# A nanobody against a Bradyrhizobium DUF4279 protein

An aspartate on a strand of the target, a DUF4279 domain-containing protein from Bradyrhizobium, lay paired with arginines of the starting nanobody. Around it, the binding site mixed charged, aliphatic and aromatic side chains. All structures and changes in binding described here were predicted by computation, and none was measured.

Target sequence: MLCVLQIVGRSLEDGIAKRLTAPFYRKEVSDDGHEQLFYDVADASSRTELMKQIKQFIAENREGLAYAHQHPDEVEAPNLDIGIIMDGPLMKSATFDGELIALLAEFGMTVSISAYQASPSEE

Starting nanobody: QWQLVESGGGLVQAGGSLRLSCTASGFIIEGFLNGWYRQTAGNEREWVAFITRRGSTIYADSVKGRFTISRDNAKNTVYLQMNSLKPEDTAVYYCAAIPPGGSRFSWGQGTPVTVSS

Residues are numbered sequentially along each chain, not by an antibody scheme. Of the nanobody's three binding loops, CDR2 met that aspartate, target Asp40, along with nearby Asp43. CDR1 lay against target Arg26, Ile85 and Tyr116, and CDR3 reached target Val4, Asp81 and Tyr116. A script chose the mutations, all in the nanobody. Each mutant was built on and compared with the current lead, initially the starting design.

## G31D+F32T+R54T

In CDR1, Gly31 grazed target Tyr25 and Arg26, and Phe32 rested on that arginine. Arg54 in CDR2 formed a salt bridge with target Asp40, packed against Ala42 and Asp43, and hydrogen-bonded to Gln53 and the Val41 backbone.

The predicted effect was negative, and no reliable pose emerged. Threonine lacks arginine's reach and charge, a plausible cause, although the CDR1 mutations may have contributed.

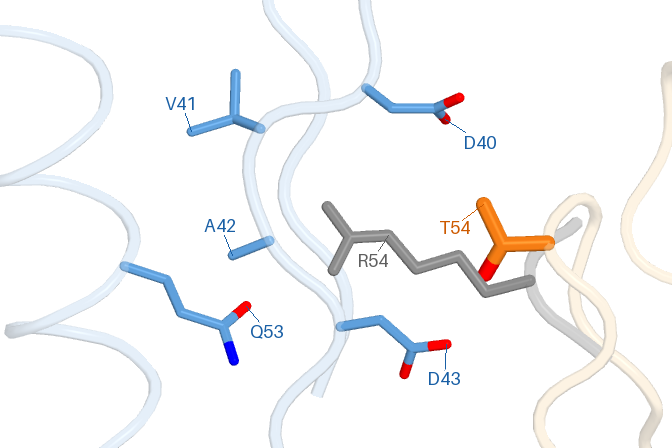
R54T is shown with the old side chain in gray, the new one in orange, and target Asp40, Val41, Ala42, Asp43 and Gln53 in blue. Throughout, dashed lines are the polar contacts of just the one model drawn; the text counts only contacts that most of the models share.

## G31L+R53Y+G101N

The lightly engaged Gly31 was replaced together with Arg53 of CDR2, which lay on target Tyr25 and paired with Asp40, and Gly101 of CDR3, whose backbone hydrogen-bonded to target Asp81 and Tyr116.

The calculation disfavored this mutant and could not place it with confidence. A lost salt bridge or crowding at either former glycine could have been responsible.

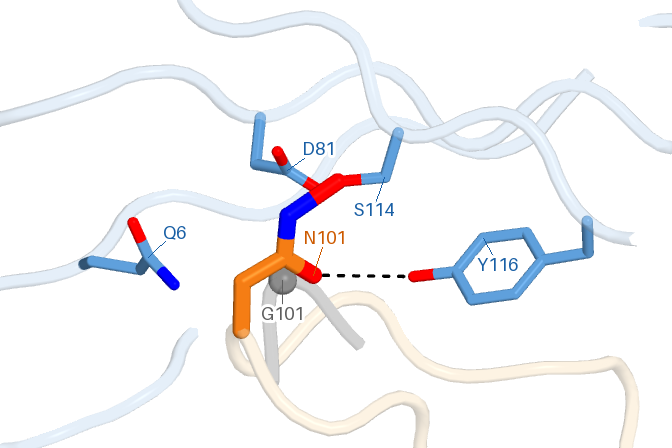
G101N is shown with target Gln6, Asp81, Ser114 and Tyr116.

## R54Y+P99V

Tyrosine replaced Arg54, a partner of target Asp40, and valine replaced Pro99, a CDR3 residue that only brushed target Arg26 and Tyr116.

The pair was predicted to diminish binding. Its pose was uncertain, but a neutral ring cannot form a salt bridge, and removing proline may also have loosened CDR3.

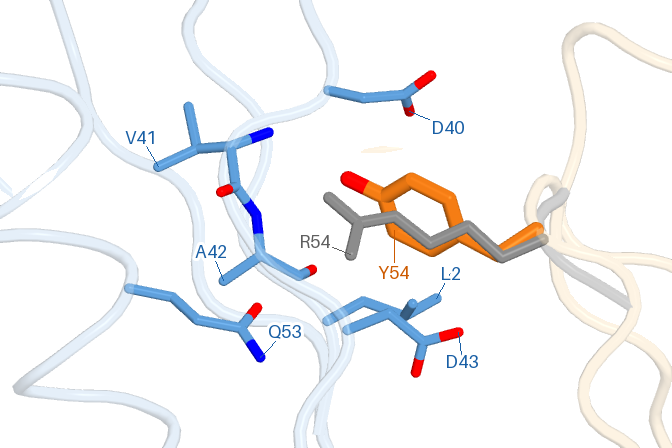
R54Y is shown with target Leu2, Asp40 to Asp43, and Gln53.

## R54N+G101E

This mutant shortened Arg54 beside target Asp40 and put glutamate at Gly101, whose backbone bonded to target Asp81 and Tyr116.

It was predicted to be damaging, with no dependable pose. Both mutations made the nanobody more negative near target aspartates, which suggested an electrostatic penalty.

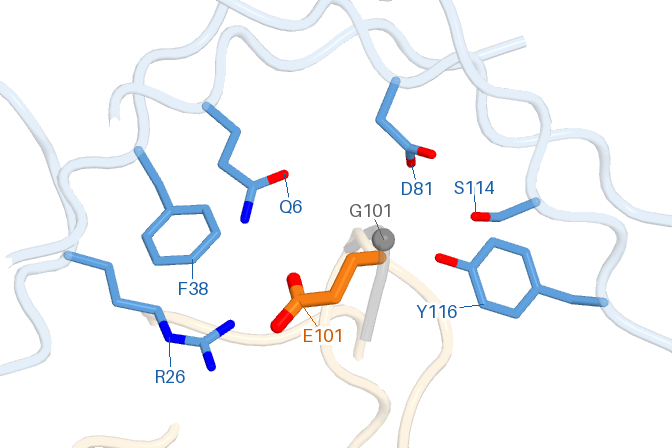
G101E is shown with target Gln6, Arg26, Phe38, Asp81, Ser114 and Tyr116.

## R54K+I58E

Lysine took the place of Arg54 opposite target Asp40. Glutamate replaced Ile58, a CDR2 residue packed against target Ile85 and Asp87.

The predicted effect was negative and the pose unresolved, so the starting design remained the current lead. Lysine keeps the charge but cannot reproduce arginine's spread of hydrogen bonds, while glutamate may have suited neither a hydrophobic nor an acidic neighbor. The two effects could not be separated.

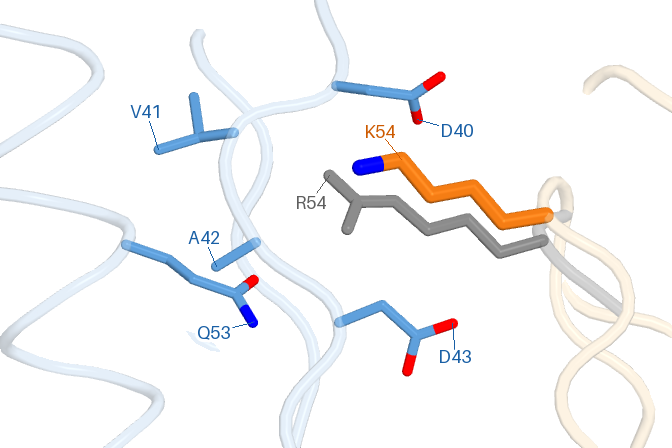
R54K is shown with target Asp40 to Asp43 and Gln53.

## T52Y

Thr52 in CDR2 touched target Leu2 and hydrogen-bonded to Asp43.

Tyrosine here was disfavored by the calculation. No trustworthy pose was available, but the ring was probably too large for a space where threonine held its hydroxyl close to the backbone.

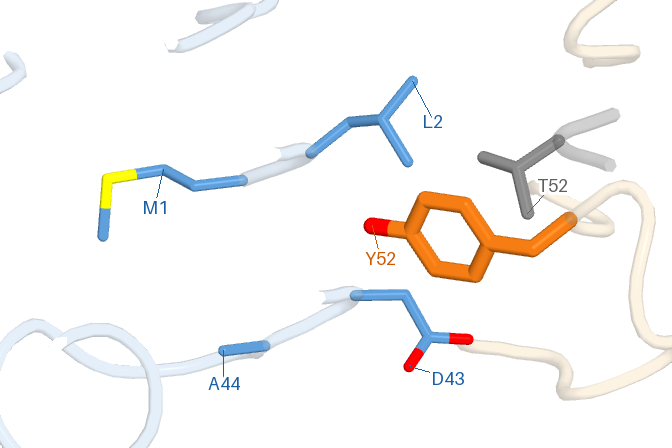
T52Y is shown with target Met1, Leu2, Asp43 and Ala44.

## F32Y+F105Y

Two phenylalanines each gained a hydroxyl: Phe32, which rested on target Arg26, and Phe105 in CDR3, which had no persistent target contact.

The mutant was predicted to boost binding and became the current lead. Tyr105 packed against target Pro120, Tyr32 only skimmed target Arg26, and nanobody Thr52 gained packing against target Asp43. Aromatic rings associate well with proline, which may explain the gain, though neither mutation was tried alone.

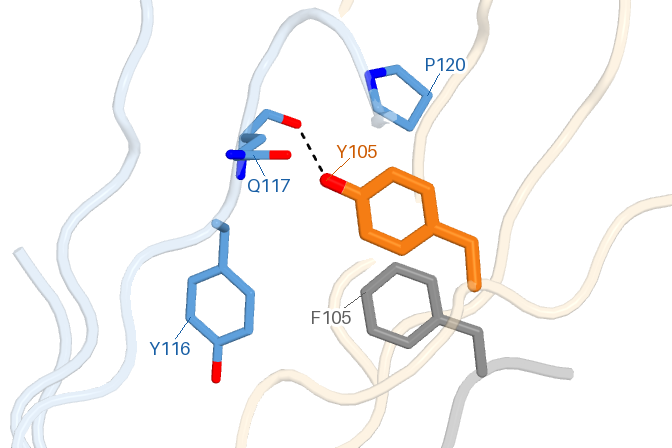
F105Y is shown with target Tyr116, Gln117 and Pro120.

## P100L

Pro100 in CDR3 made only glancing contact with target Tyr25, Arg26, Phe38 and Tyr116.

The calculation favored leucine, and it was carried forward. Leu100 settled against target Leu2, Val4 and Tyr116, and its backbone hydrogen-bonded to target Arg26. The longer, branched side chain apparently covered a hydrophobic patch that proline could not fill.

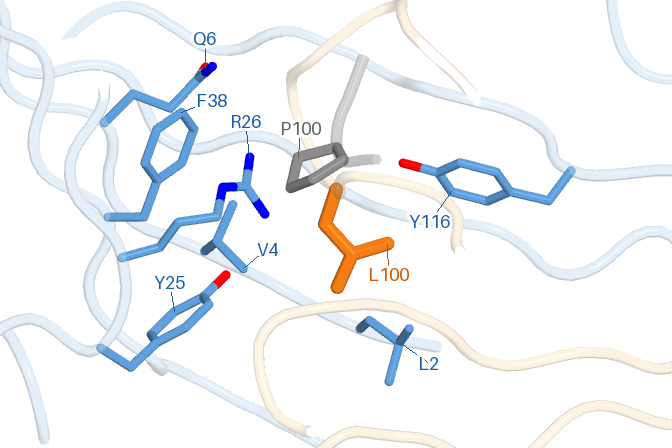
P100L is shown with target Leu2, Val4, Tyr25, Arg26, Phe38 and Tyr116.

## I98Y+G102F+Y105T

Within CDR3, Ile98 lay against target Tyr116, Gly102 had no lasting partner, and Tyr105 rested on target Pro120.

The combination was predicted to diminish binding and was dropped. Tyr98 met the same tyrosine, Phe102 hardly reached target Gln6, and Thr105 lost the proline contact. The added rings seemed to offer little in return for the one removed.

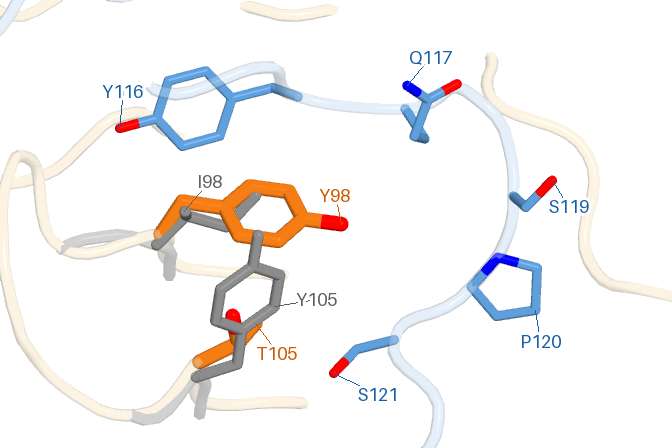
I98Y+Y105T is shown with target Tyr116, Gln117, Ser119, Pro120 and Ser121.

## R54N+I98F

Asparagine replaced Arg54 in its network around target Asp40, while phenylalanine replaced Ile98 against target Tyr116.

The predicted effect was negative. Phe98 preserved the packing, but Asn54 offered only a hydrogen bond to target Asp43, and nanobody Thr52 lost its bond to that aspartate and its contact with target Leu2. These CDR2 losses probably outweighed a new hydrogen bond from nanobody Tyr32 to target Glu28.

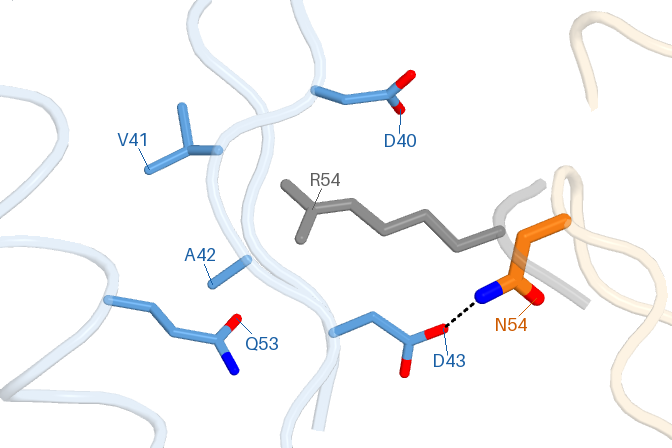
R54N is shown with target Asp40 to Asp43 and Gln53.

## G31D+G102Q+R104K

In the current lead, the Gly31 backbone hydrogen-bonded to target Arg26. Neither Gly102 nor Arg104 in CDR3 engaged the target consistently.

These mutations were predicted to be advantageous, and all three were kept. Asp31 lay against target Tyr25, and Gln102 hydrogen-bonded to target Arg26 and Glu28. Lys104 stayed free, and nanobody Leu100 lost its backbone bond to target Arg26. An amide both donates and accepts hydrogen bonds, so glutamine plausibly suited the oppositely charged pair, although its share of the gain was not isolated.

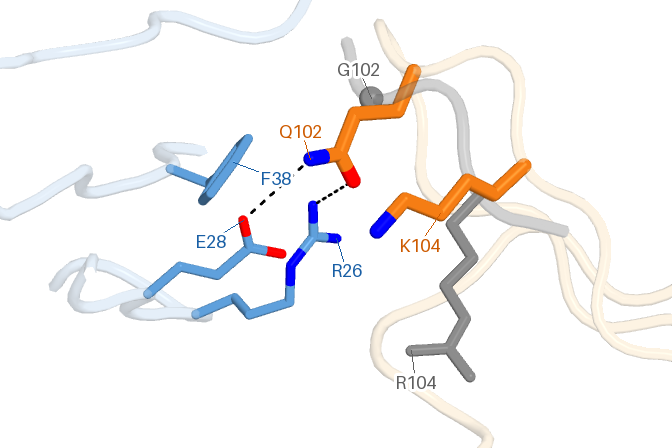
G102Q+R104K is shown with target Arg26, Glu28 and Phe38.

## P99A+G101A

Alanine replaced both Pro99, still at the fringe of target Arg26 and Tyr116, and Gly101, whose backbone bonded to target Tyr116.

The predicted effect was positive, making this mutant the current lead. Ala99 remained peripheral, whereas Ala101 nestled against target Gln6, Phe38 and Asp81, with a backbone bond to that aspartate. Nanobody Ser103 gained a hydrogen bond to target Ser114, and nanobody Thr52 packed against target Asp43. The methyl group at 101 may have filled a small hollow, or losing proline may have let the loop settle.

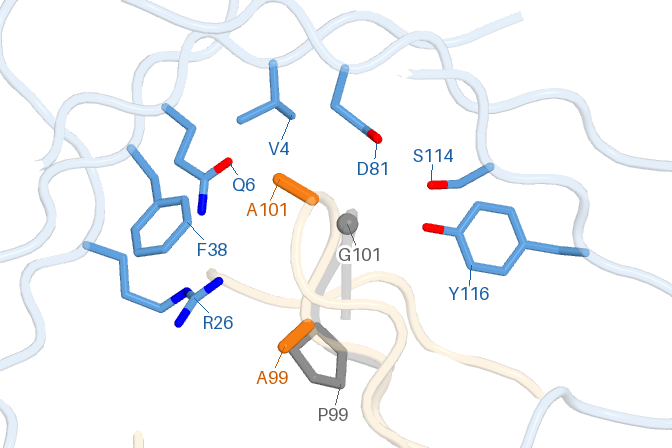
P99A+G101A is shown with target Gln6, Arg26, Phe38, Asp81, Ser114 and Tyr116.

## R53W+S103H

Arg53 lay on target Tyr25 and paired with Asp40, while Ser103 hydrogen-bonded to target Ser114.

The calculation disfavored the replacements. Trp53 touched both of the arginine's partners but formed no salt bridge, and nanobody Arg54 lost its bond to the target Val41 backbone. His103 kept the hydrogen bond and added packing against target Ser114 and Tyr116. Extra contact there and at framework Tyr37 apparently did not repay the losses in CDR2.

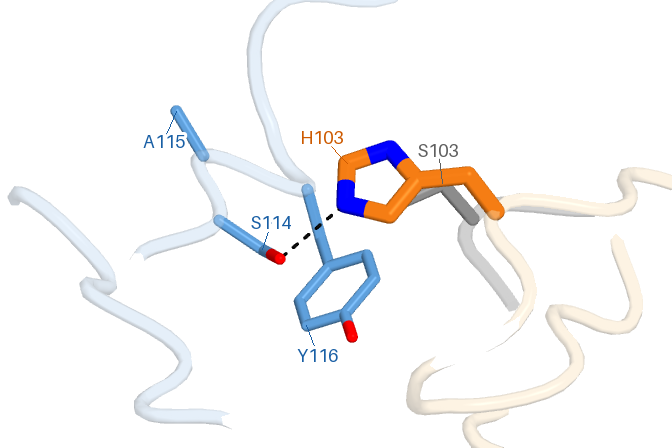
S103H is shown with target Ser114, Ala115 and Tyr116.

## S103R+K104R

Arginine replaced both Ser103, the partner of target Ser114, and the unengaged Lys104.

The pair was predicted to be tolerated, with essentially no change, and was not adopted. Arg103 traded the hydrogen bond for packing on the same serine. Arg104 formed a salt bridge with target Glu28 but also approached target Arg26, so attraction and repulsion may have cancelled.

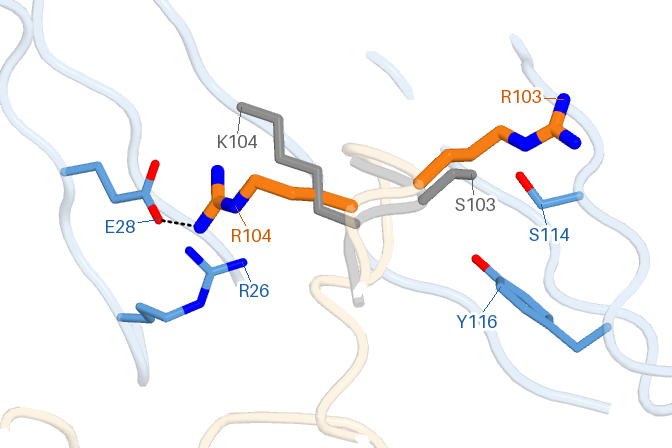
S103R+K104R is shown with target Arg26, Glu28, Ser114 and Tyr116.

## R54N

Here Arg54 was changed alone. It had paired with target Asp40, packed against Ala42 and Asp43, and bonded to the Val41 backbone.

Asparagine was predicted to diminish binding. It reached only target Asp43, and nanobody Asp31 and Thr52 each lost some packing. This isolated the value of the arginine, most likely its combination of length, charge and hydrogen-bond donors.

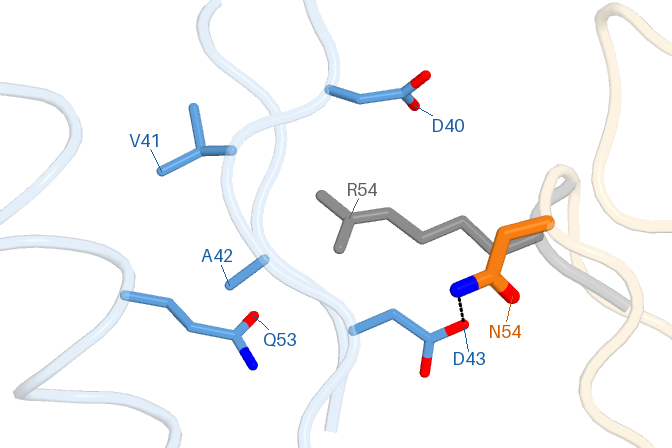
R54N is shown with target Asp40, Val41, Ala42, Asp43 and Gln53.

## Y32D+L100D

Aspartate replaced Tyr32, which leaned on target Arg26, and Leu100, which covered target Leu2, Val4 and Tyr116.

The mutant was predicted to be severely damaging. Both aspartates formed salt bridges with target Arg26, and Asp100 bonded to target Tyr25, but the leucine's packing vanished, as did hydrogen bonds from nanobody Gln102 and Ser103. Charged groups are costly to strip of water, and the new ion pairs probably could not compensate for uncovering the hydrophobic patch.

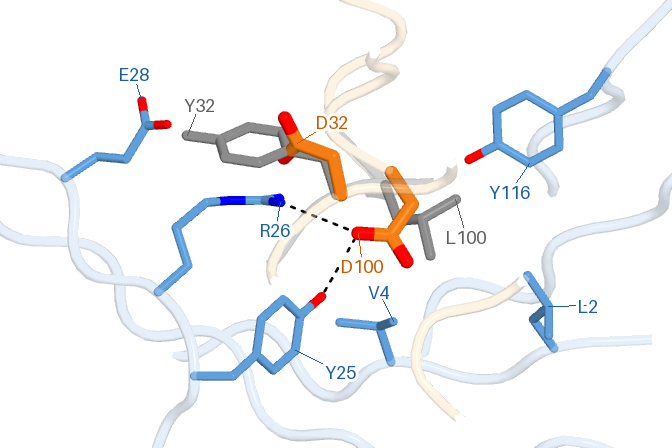
Y32D+L100D is shown with target Leu2, Val4, Tyr25, Arg26, Glu28 and Tyr116.

## T52V

Thr52 packed against target Leu2 and Asp43 and hydrogen-bonded to the latter. Valine has nearly the same shape, with a methyl in place of the hydroxyl.

The predicted effect was negative. Val52 retained only the leucine contact, and nanobody Arg54 lost its bond to the target Val41 backbone. Together with T52Y, this suggested a need for both small size and a hydroxyl.

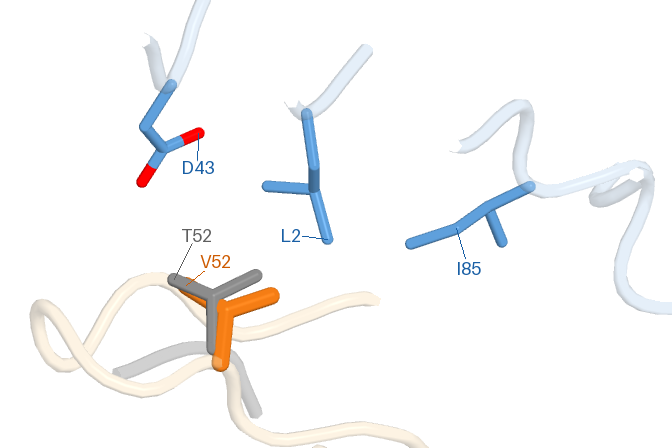
T52V is shown with target Leu2, Asp43 and Ile85.

## D31G+Q102G

Two positions reverted to glycine. Asp31 had rested on target Tyr25 and Arg26, while Gln102 had bonded to target Arg26 and Glu28 and touched Phe38.

The reversion was disfavored by the calculation. Gly31 kept only faint contact and Gly102 nothing stable, although nanobody Leu100 and Ala101 regained backbone hydrogen bonds. One or both side chains therefore seemed to earn their place, since Lys104, introduced alongside them, was unchanged.

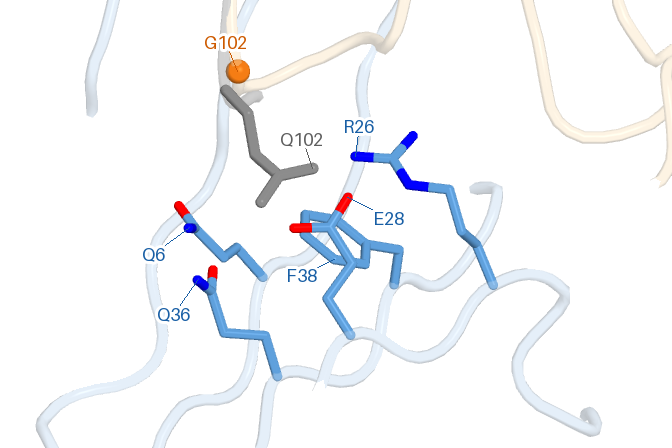
Q102G is shown with target Gln6, Arg26, Glu28, Gln36 and Phe38.

## G31D+F32Y+P99A+P100L+G101A+G102Q+R104K+F105Y

The best design overall was the lead established by P99A+G101A, carrying these eight mutations. The calculation favored it over the start by a large margin, with moderate confidence in the modelled interface.

Final nanobody: QWQLVESGGGLVQAGGSLRLSCTASGFIIEDYLNGWYRQTAGNEREWVAFITRRGSTIYADSVKGRFTISRDNAKNTVYLQMNSLKPEDTAVYYCAAIALAQSKYSWGQGTPVTVSS

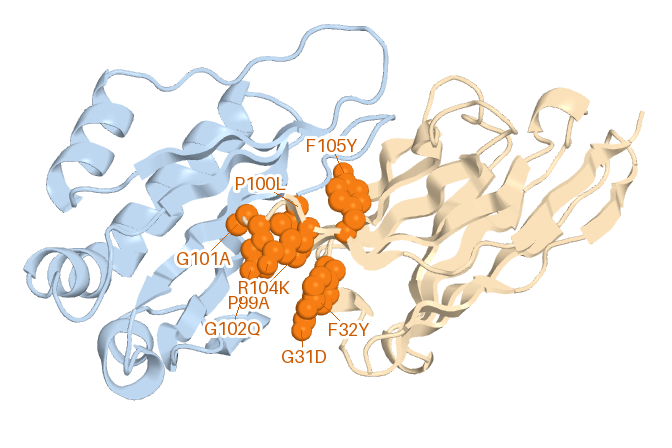
The whole final complex is shown with the target in pale blue, the nanobody in pale orange, and side chains that differ from the start as orange spheres.

## What the target wants from a binder

In CDR2, the predictions favored arginines at 53 and 54 facing target Asp40, with the clearest evidence for 54, and a small hydroxyl-bearing residue at 52 beside target Asp43. Nanobody Trp47, Phe50 and Ile58 supplied packing around target Ile85 and Asp87, though none was tested alone.

In CDR3, they favored a hydrophobic side chain at 100 over target Leu2, Val4 and Tyr116. Combined mutations also supported alanine at 101 near target Asp81, glutamine at 102 between target Arg26 and Glu28, and, in CDR1, aspartate at 31 and an aromatic ring at 32.

The predictions argued against removing the CDR2 arginines, enlarging position 52 or deleting its hydroxyl, and trading hydrophobic cover for charge. New salt bridges around target Arg26 and Glu28 brought no predicted gain in the mutants that formed them.